Q: What surface of the target does this binder cover?

A: The target is an Imm45 family immunity protein from Gammaproteobacteria. The binder, an antibody Fv, covers a patch made mostly of loops, with some strand and helix, where aromatic and aliphatic side chains lie among charged ones. All structures and binding effects here are computed estimates, not measurements.

Q: The target sequence is: MKKLIDHPEGFASHGTILRFPAEWPYEDIVDMMLISIPDGDSEFGLVVTTGHKAGLILVKLPGECESPFGRGVRHEWLISNWDKWIYPECNASDVHFMENYPPASSERGRTT

The starting binder is: VH: QVQLVQSGAEVKKPGSSVKVSCKASGYIHPRQVISWVRQAPGQGLEYLGYIIIRNGSANYNEKFKGRVTITADKSTSTAYMELSSLRSEDTAVYYCARSLVYFGDITGMKVWGQGTMVTVSS VL: DVVMTQSPLSLPVTLGQPASISCRSSQSLVHSDGDTLLNWFQQRPGQSPRRLIYKVSKRSSGVPDRFSGSGSGTDFTLKISRVEAEDVGVYYCMQNLQLPLTFGQGTKLEIK

Modelled complex:
């Protein structure tokens, strides 16, 4: 995974995983996925994908998060607004990301 | 970084009321919970209640029900605790503390205000 | 209400020696997710309380590793491996499983 702060000019599309240190009620490390939400101020929100809170929508992101020309959520916005919008209990400098979870593999040889 | 800044010390007569403010500097997180805790001189910590800033929902320790009112103004990121019918035993330092609520779960009090001394004397 | 009972209430300790503070709850502090919701706070003279430990044994950021927490269910312990002059103050356990939030009576740690 890459450190978010090392890529400030990048963009996150739906399916992007943000991984960061957390406290209860999350586990010590939590993943949140950027998802498409049609009814918000933007097209994007975050859902918890690990642990006991998996499946719950944390936040619907504001319209200002979006890149021009539909390239996704600006990394610069995530970094600058981490405390305010996402998770104030860790620094944005501790956040890692990847473009998606790896595809499922090694089961294609099975007969159905 | 959230910091909590409380209003200044107060001297009150018995039977009056006091209203202490607690302002969160920087920003309002929608999951913010402000709790109120007091400490009489030489005594331990005593929970008064909390408010969820997002929706104004408050909860009170039954010991203080009827005398304590906790409110919030989310436009100024400020919570208030009002204690009425003051007695000399209400002399204490009053603290606010910040937690967060995630899907019904309230975190421990990680960030504390500086405290507000309230003295009730005749 | 969950009653939190600390012992001892006064703890004189020689500099450099270990210290141990007990906390007992009137009922289990185990959350439905399996975590135990017991916190420890330190209050130095003239200061606001500071969270040392959450979830029984997790140190808050910036807390020295000479502080450790242990326990389960209803019985918990805070240990200081080697007491330093700056450790003087009052220590409180607190539960955040149920409302109202409740504290132990406090343990005053002093250097003899």
């Amino acid at each position: 995974m890459k450190k978010l702060i090392d890529h400030p000019e990048g963009f996150a599309s739906h399916g992007t995983i943000l991984r960061f240190p957390a406290e209860w009620p999350y586990e010590d490390i939590v993943d949140m996925m950027l998802i498409s939400i049609p009814d918000g101020d933007s097209e994007f929100g975050l859902v918890v994908t690990t642990g006991h809170k998996a499946g719950l929508i944390l936040v619907k992101l504001p319209g200002e998060c979006e890149s021009p020309f539909g390239r996704g959520v600006r990394h610069e916005w995530l970094i600058s607004n981490w405390d305010k919008w996402i998770y104030p209990e860790c620094n944005a400098s501790d956040v890692h990301f990847m473009e998606n979870y790896p595809p499922a593999s090694s089961e294609r040889g099975r007969t159905t | 970084q959230v910091q909590l800044v409380q209003s200044g010390a107060e001297v009150k007569k018995p039977g009056s009321s006091v209203k202490v403010s607690c302002k969160a500097s920087g920003y309002i997180h929608p999951r913010q919970v402000i709790s109120w805790v007091r400490q009489a001189p030489g005594q331990g910590l005593e929970y008064l209640g909390y408010i969820i800033i997002r929706n104004g929902s408050a909860n009170y320790n039954e010991k203080f029900k009827g005398r304590v009112t906790i409110t919030a103004d989310k436009s100024t990121s400020t919570a208030y605790m009002e204690l009425s019918s003051l007695r000399s035993e209400d002399t204490a330092v009053y603290y606010c503390a910040r937690s967060l609520v995630y899907f019904g779960d309230i975190t421990g009090m990680k960030v504390w205000g500086q405290g507000t001394m309230v003295t009730v004397s005749s | 209400d969950v009653v939190m009972t600390q012992s001892p209430l006064s703890l004189p300790v020689t500099l450099g020696q270990p210290a141990s503070i007990s906390c007992r709850s009137s009922q289990s502090l185990v959350h439905s997710d399996g975590d135990t919701l017991l916190n420890w706070f330190q209050q130095r003279p003239g200061q606001s309380p500071r969270r040392l430990i959450y979830k029984v044994s997790k140190r808050s950021s910036g807390v020295p590793d000479r502080f450790s927490g242990s326990g389960s269910g209803t019985d918990f312990t805070l240990k200081i491996s080697r007491v330093e002059a700056e450790d003087v103050g009052v220590y409180y356990c607190m539960q955040n499983l149920q409302l109202p939030l409740t504290f132990g009576q406090g343990t005053k740690l002093e250097i003899k």

How are the residues labelled?

A: H: marks the heavy chain and L: the light chain, while target residues have no prefix. Numbering is sequential along each chain. Each design is compared with its parent, the best design so far.

Q: Is H:A58T with L:L101T predicted to improve on the start?

A: Yes, it is a predicted improvement and becomes the parent. Neither position, in CDR-H2 and CDR-L3 respectively, keeps contact with the target before or after. Elsewhere, H:Phe103 gains packing against Tyr26, Val48 and Leu58, so the benefit may be indirect. It cannot be assigned to either mutation alone.

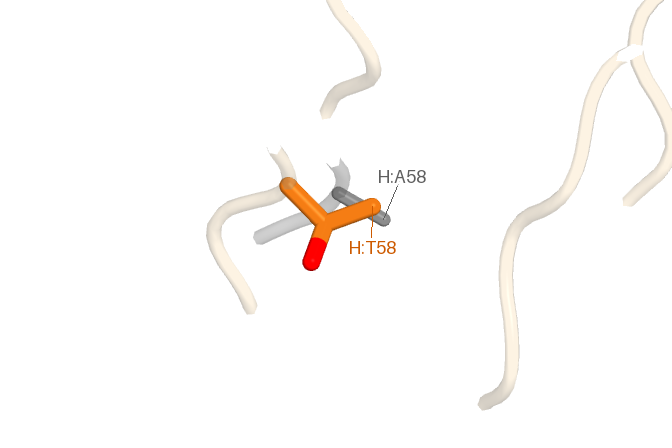
H:A58T, with no target residue near enough to draw; close-ups show old side chains in gray, new ones in orange and target residues in blue. The close-ups each come from a single predicted structure, whose polar contacts are dashed; only those that persist from model to model count as bonds in the text.

Q: Could H:P30I cost the binder some grip?

A: No, the predicted grip stays about the same, and the parent is kept. In CDR-H1, proline only grazes Lys84. Isoleucine, which has the backbone NH that proline lacks, forms a backbone-to-backbone hydrogen bond with Lys84 and rests against Trp85. These added contacts bring no clear gain here.

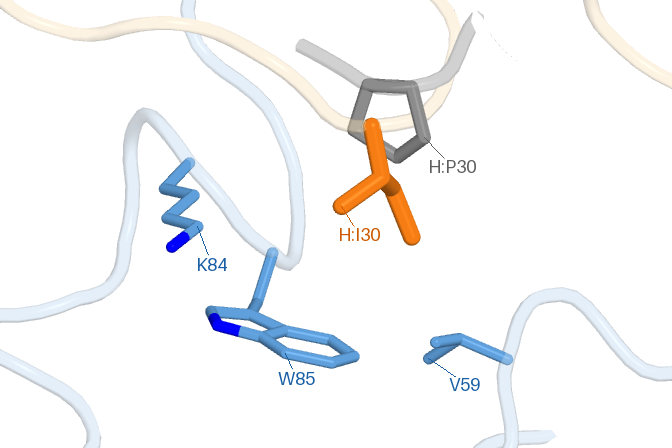
H:P30I beside Val59, Lys84 and Trp85.

Q: What do H:R31K and H:L100I together do to binding?

A: They are predicted to impair it severely. In the parent, H:Arg31 of CDR-H1 lies against Leu58 and hydrogen-bonds to its backbone, while H:Leu100 of CDR-H3 meets Pro88 and Glu89. The variant cannot be placed reliably on the target. Lysine's shorter reach or isoleucine's different branching could be responsible.

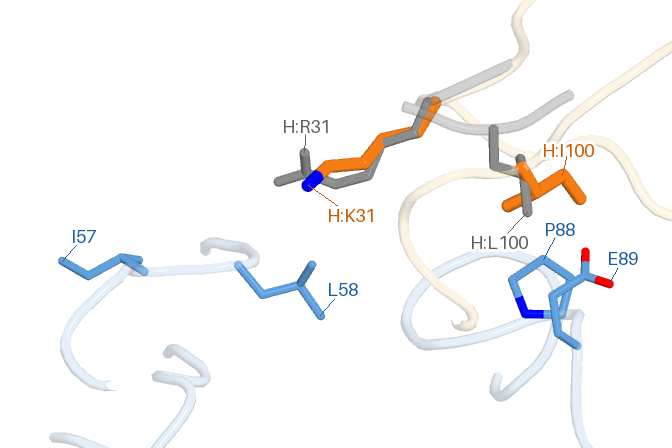
H:R31K and H:L100I laid onto the parent's pose, with Ile57, Leu58, Pro88 and Glu89.

Q: Which way does binding move with H:H29S and H:S57D?

A: Upward in the prediction, and both mutations carry forward. In CDR-H1, H:His29 packs against Lys84 and Pro88, whereas the smaller serine only brushes Asp83 and Lys84. H:57, in CDR-H2, has no stable target contact as either residue. The contacts do not explain the gain.

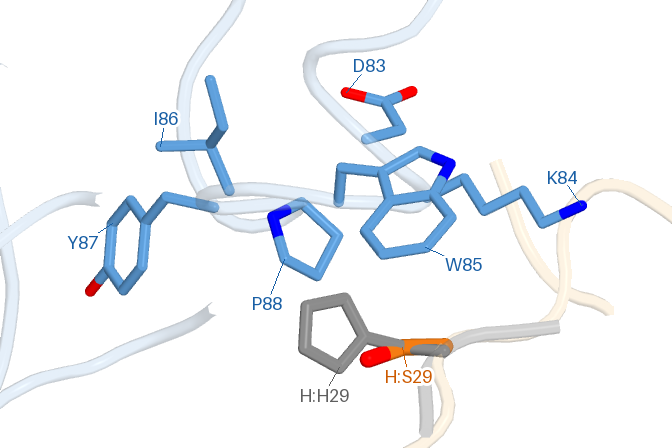
H:H29S beside the target stretch from Asp83 to Pro88.

Q: Is H:S99G with H:D105E worth making?

A: Not for binding, as little change is expected, so the parent stays. Both sit in CDR-H3, where H:99 makes no lasting target contact either way. The longer H:Glu105 keeps aspartate's salt bridge to Lys53 and its packing against Trp24 and Pro25.

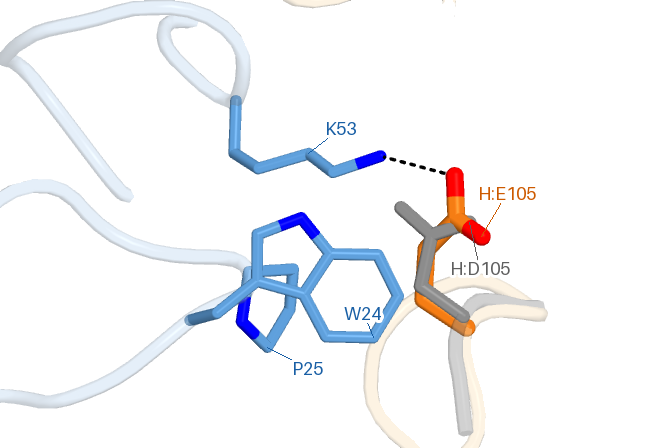
H:D105E with Trp24, Pro25 and Lys53.

Q: Does H:F103L with L:N96H improve on the parent?

A: No, it is a large predicted step backward. In CDR-H3, leucine retains Lys53, Leu56 and Leu58 and adds a backbone hydrogen bond to Lys53, but loses phenylalanine's contacts with Tyr26, Val48 and Ile57. In CDR-L3, histidine packs against Trp24, which asparagine hardly reaches. Poorer filling of the hydrophobic patch is a plausible cause, though the histidine may contribute.

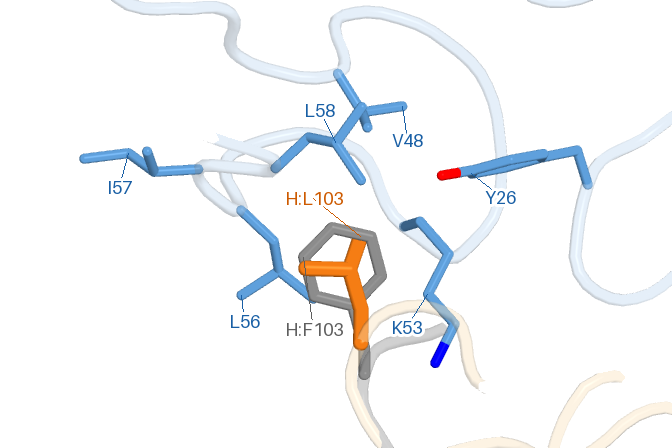
H:F103L among Tyr26, Val48, Lys53, Leu56, Ile57 and Leu58.

Q: Could H:T107F loosen the binder's hold?

A: Yes, the modelled hold loosens greatly. This CDR-H3 threonine skims Trp24 and Pro25, while phenylalanine presses against Trp24. Its neighbours change partners: H:Tyr102 trades Tyr26 for Trp24, and H:Phe103 gains Pro25 but loses Val48 and Ile57. H:Pro30 also picks up Lys84. The bulky ring seems to push CDR-H3 out of a better arrangement.

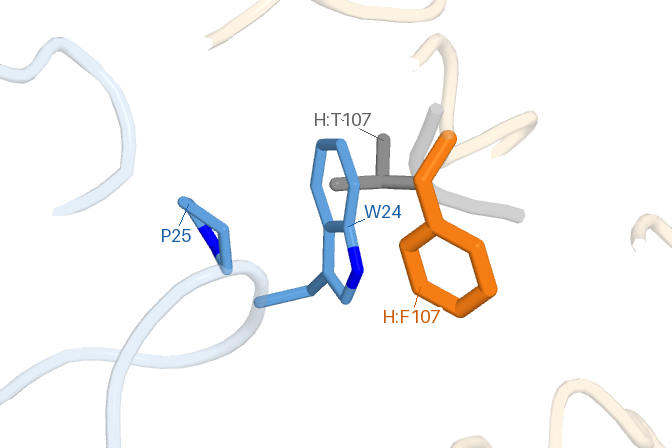
H:T107F beside Trp24 and Pro25.

Q: What is the effect of H:I106N with L:L37Y?

A: Predicted binding is badly impaired. In the parent, H:Ile106 of CDR-H3 lightly touches Trp24, and L:Leu37 of CDR-L1 packs against it. No dependable pose emerges for the variant. Added polarity or bulk beside the tryptophan may be the trouble.

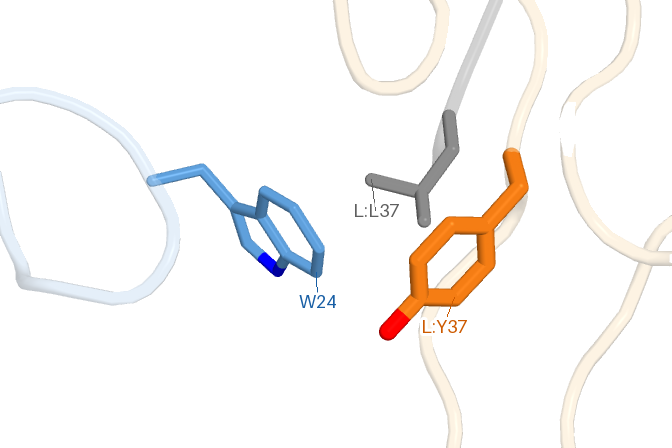
L:L37Y beside Trp24.

Q: In which direction do H:D105E and H:G108A shift binding?

A: Neither, by the prediction, and the parent is retained. Glutamate again preserves the contacts with Trp24, Pro25 and Lys53, suggesting that either acid serves. At H:108, also in CDR-H3, neither glycine nor alanine steadily engages the target.

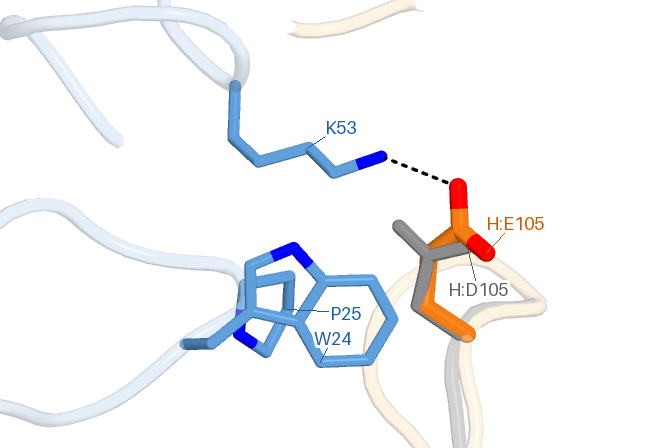
H:D105E next to Trp24, Pro25 and Lys53.

Q: Is H:P30I worth making on the current parent?

A: Probably, yes. A gain is predicted, and this design becomes the parent. Proline's glancing contact again gives way to a backbone hydrogen bond with Lys84, and isoleucine now packs against Lys84 as well as Trp85. Since the same mutation is neutral before H:H29S and H:S57D, context appears to matter. Perhaps the smaller neighbour at H:29 lets isoleucine settle in.

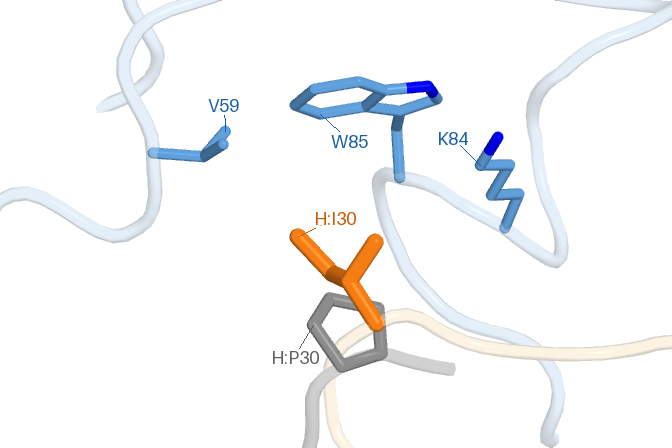
H:P30I with Val59, Lys84 and Trp85.

Q: Is H:S29K an improvement?

A: No, it is a predicted step backward. Serine rests against Pro88 in this parent. Lysine instead meets Trp85 and takes over the backbone hydrogen bond to Lys84, while H:Ile30 loses both that bond and its Lys84 packing. H:Tyr27 also leaves Asp83. New contacts from H:Ile28 to Lys84 and from H:Tyr102 to Glu89 apparently fail to compensate.

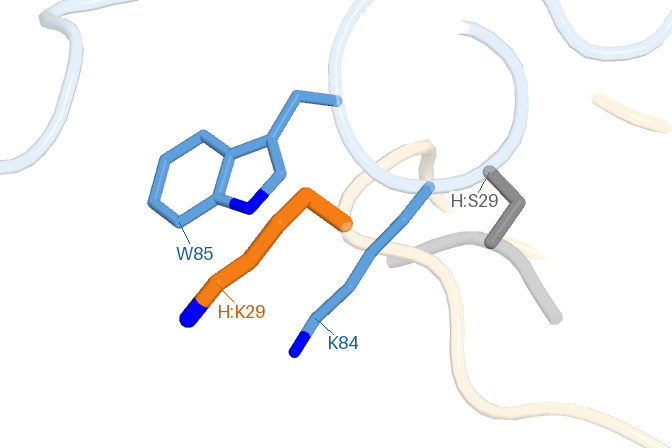
H:S29K with Lys84 and Trp85, the parent laid onto the new pose.

Q: Could H:I106V with L:L37F cost some grip?

A: Yes, the expected grip is far weaker. Both original residues border Trp24, H:Ile106 only faintly, and the variant's placement is too uncertain to give new contacts. Both designs with an aromatic ring at L:37 fare badly, which suggests crowding, but both also alter H:Ile106.

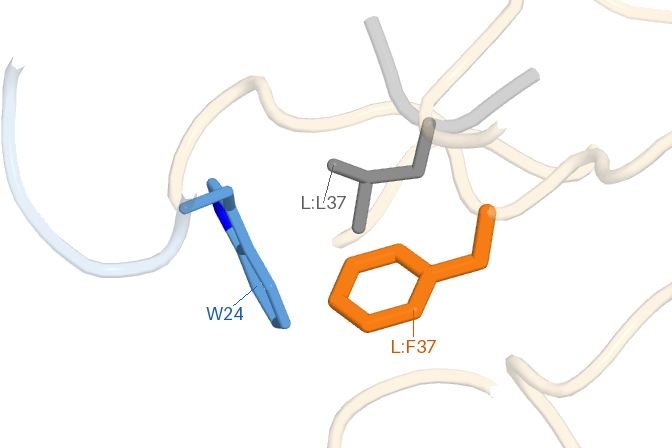
L:L37F beside Trp24.

Q: What do L:Y54K and L:K55Y do to binding?

A: They sharply impair it in the prediction. At framework position L:54, packing against Glu23 becomes a salt bridge, plus a hydrogen bond to the Trp24 backbone. In CDR-L2, L:Tyr55 keeps lysine's Trp24 contact and adds Pro25. Despite further gains, including a bridge from L:Asp33 to Lys53, H:Arg98 loses its bridge to Glu89, H:Tyr102 loses Pro25 and H:Asp105 loses Trp24. The disturbance to CDR-H3 may outweigh the gains.

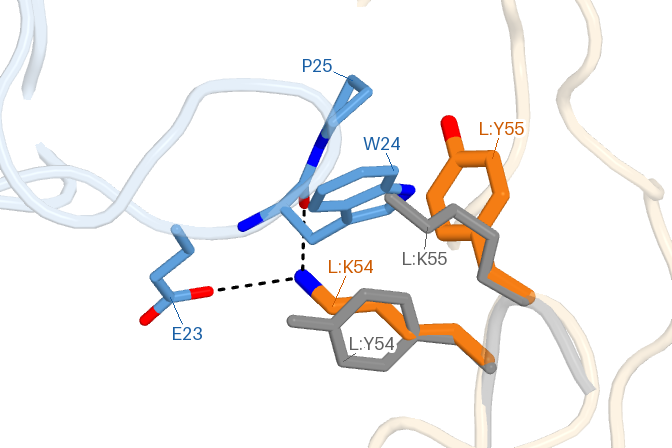
L:Y54K and L:K55Y with Glu23, Trp24 and Pro25, the parent laid onto the new pose.

Q: Which way does binding go with H:K110N and L:K58N?

A: Steeply downward, as modelled. In the parent, H:Lys110 of CDR-H3 bridges Glu23 and Glu89, and L:Lys58 of CDR-L2 pairs with Asp28. The variant has no trustworthy pose. Neutral asparagines cannot form salt bridges, which is a likely reason, though each mutation's share is unknown.

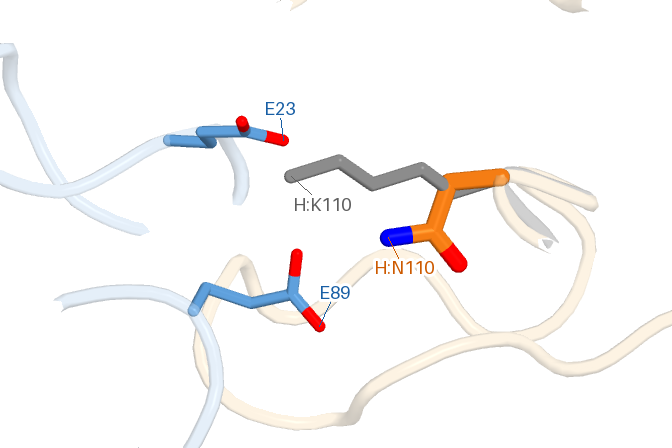
H:K110N laid onto the parent's pose, with Glu23 and Glu89.

Q: Is H:R98K with H:K110Q worthwhile?

A: Probably not, as binding is predicted to fall a long way. Within CDR-H3, H:Lys98 preserves arginine's bridge to Glu89, but H:Gln110 replaces the bridges to Glu23 and Glu89 with a hydrogen bond to Glu89. H:Tyr102 gains Leu58 and H:Thr107 gains Trp24. Lost charge at H:110 would fit the previous design too, although neither isolates it.

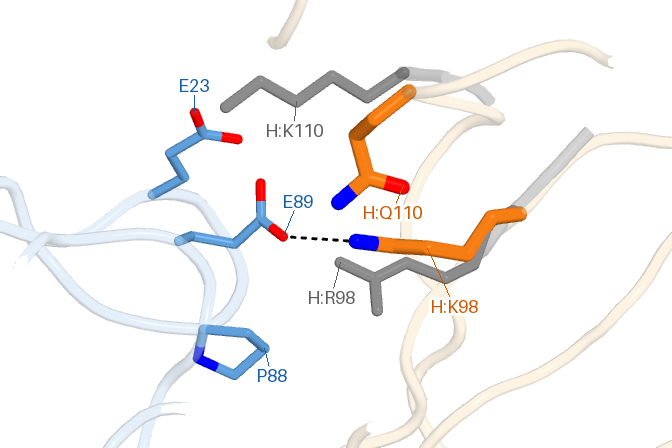
H:R98K and H:K110Q with Glu23, Pro88 and Glu89.

Q: Which design is best overall?

A: The one combining H:H29S, H:P30I, H:S57D, H:A58T and L:L101T. It has a confidently modelled interface and is predicted to bind far better than the start. Its sequence is: VH: QVQLVQSGAEVKKPGSSVKVSCKASGYISIRQVISWVRQAPGQGLEYLGYIIIRNGDTNYNEKFKGRVTITADKSTSTAYMELSSLRSEDTAVYYCARSLVYFGDITGMKVWGQGTMVTVSS VL: DVVMTQSPLSLPVTLGQPASISCRSSQSLVHSDGDTLLNWFQQRPGQSPRRLIYKVSKRSSGVPDRFSGSGSGTDFTLKISRVEAEDVGVYYCMQNLQLPTTFGQGTKLEIK

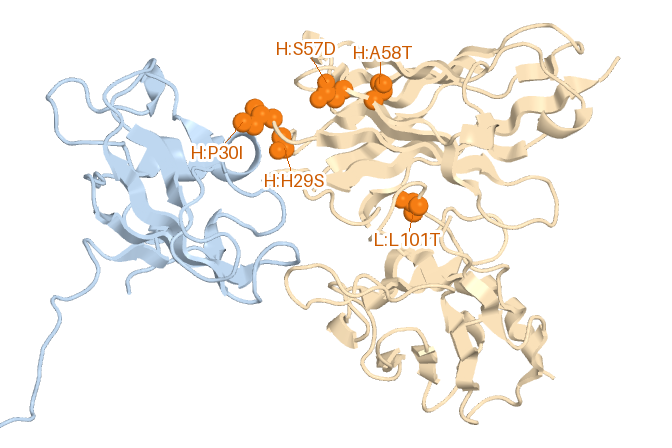
The final complex, with the target pale blue, the binder pale orange and side chains that differ from the start as orange spheres.

Q: What does this target want from a binder?

A: The predictions favor aromatic packing from CDR-H3, with H:Phe103 on the patch around Val48, Ile57 and Leu58, and H:Tyr102 against Pro25, Tyr26 and Tyr87. They favor complementary charges around it: H:Lys110, H:Arg98, L:Arg51 and L:Lys58 facing the acids Glu23, Glu89 and Asp28, and either acid at H:105 facing Lys53. In CDR-H1, they prefer a small residue at H:29 beside isoleucine at H:30, which bonds to the Lys84 backbone.

They argue against extra bulk near Trp24, most directly at H:107. With less certainty, because the mutations come in pairs, they also discourage rings at L:37, neutralizing H:Lys110, shrinking H:Phe103, swapping L:Tyr54 and L:Lys55, and even conservative changes to H:Arg31 and H:Leu100.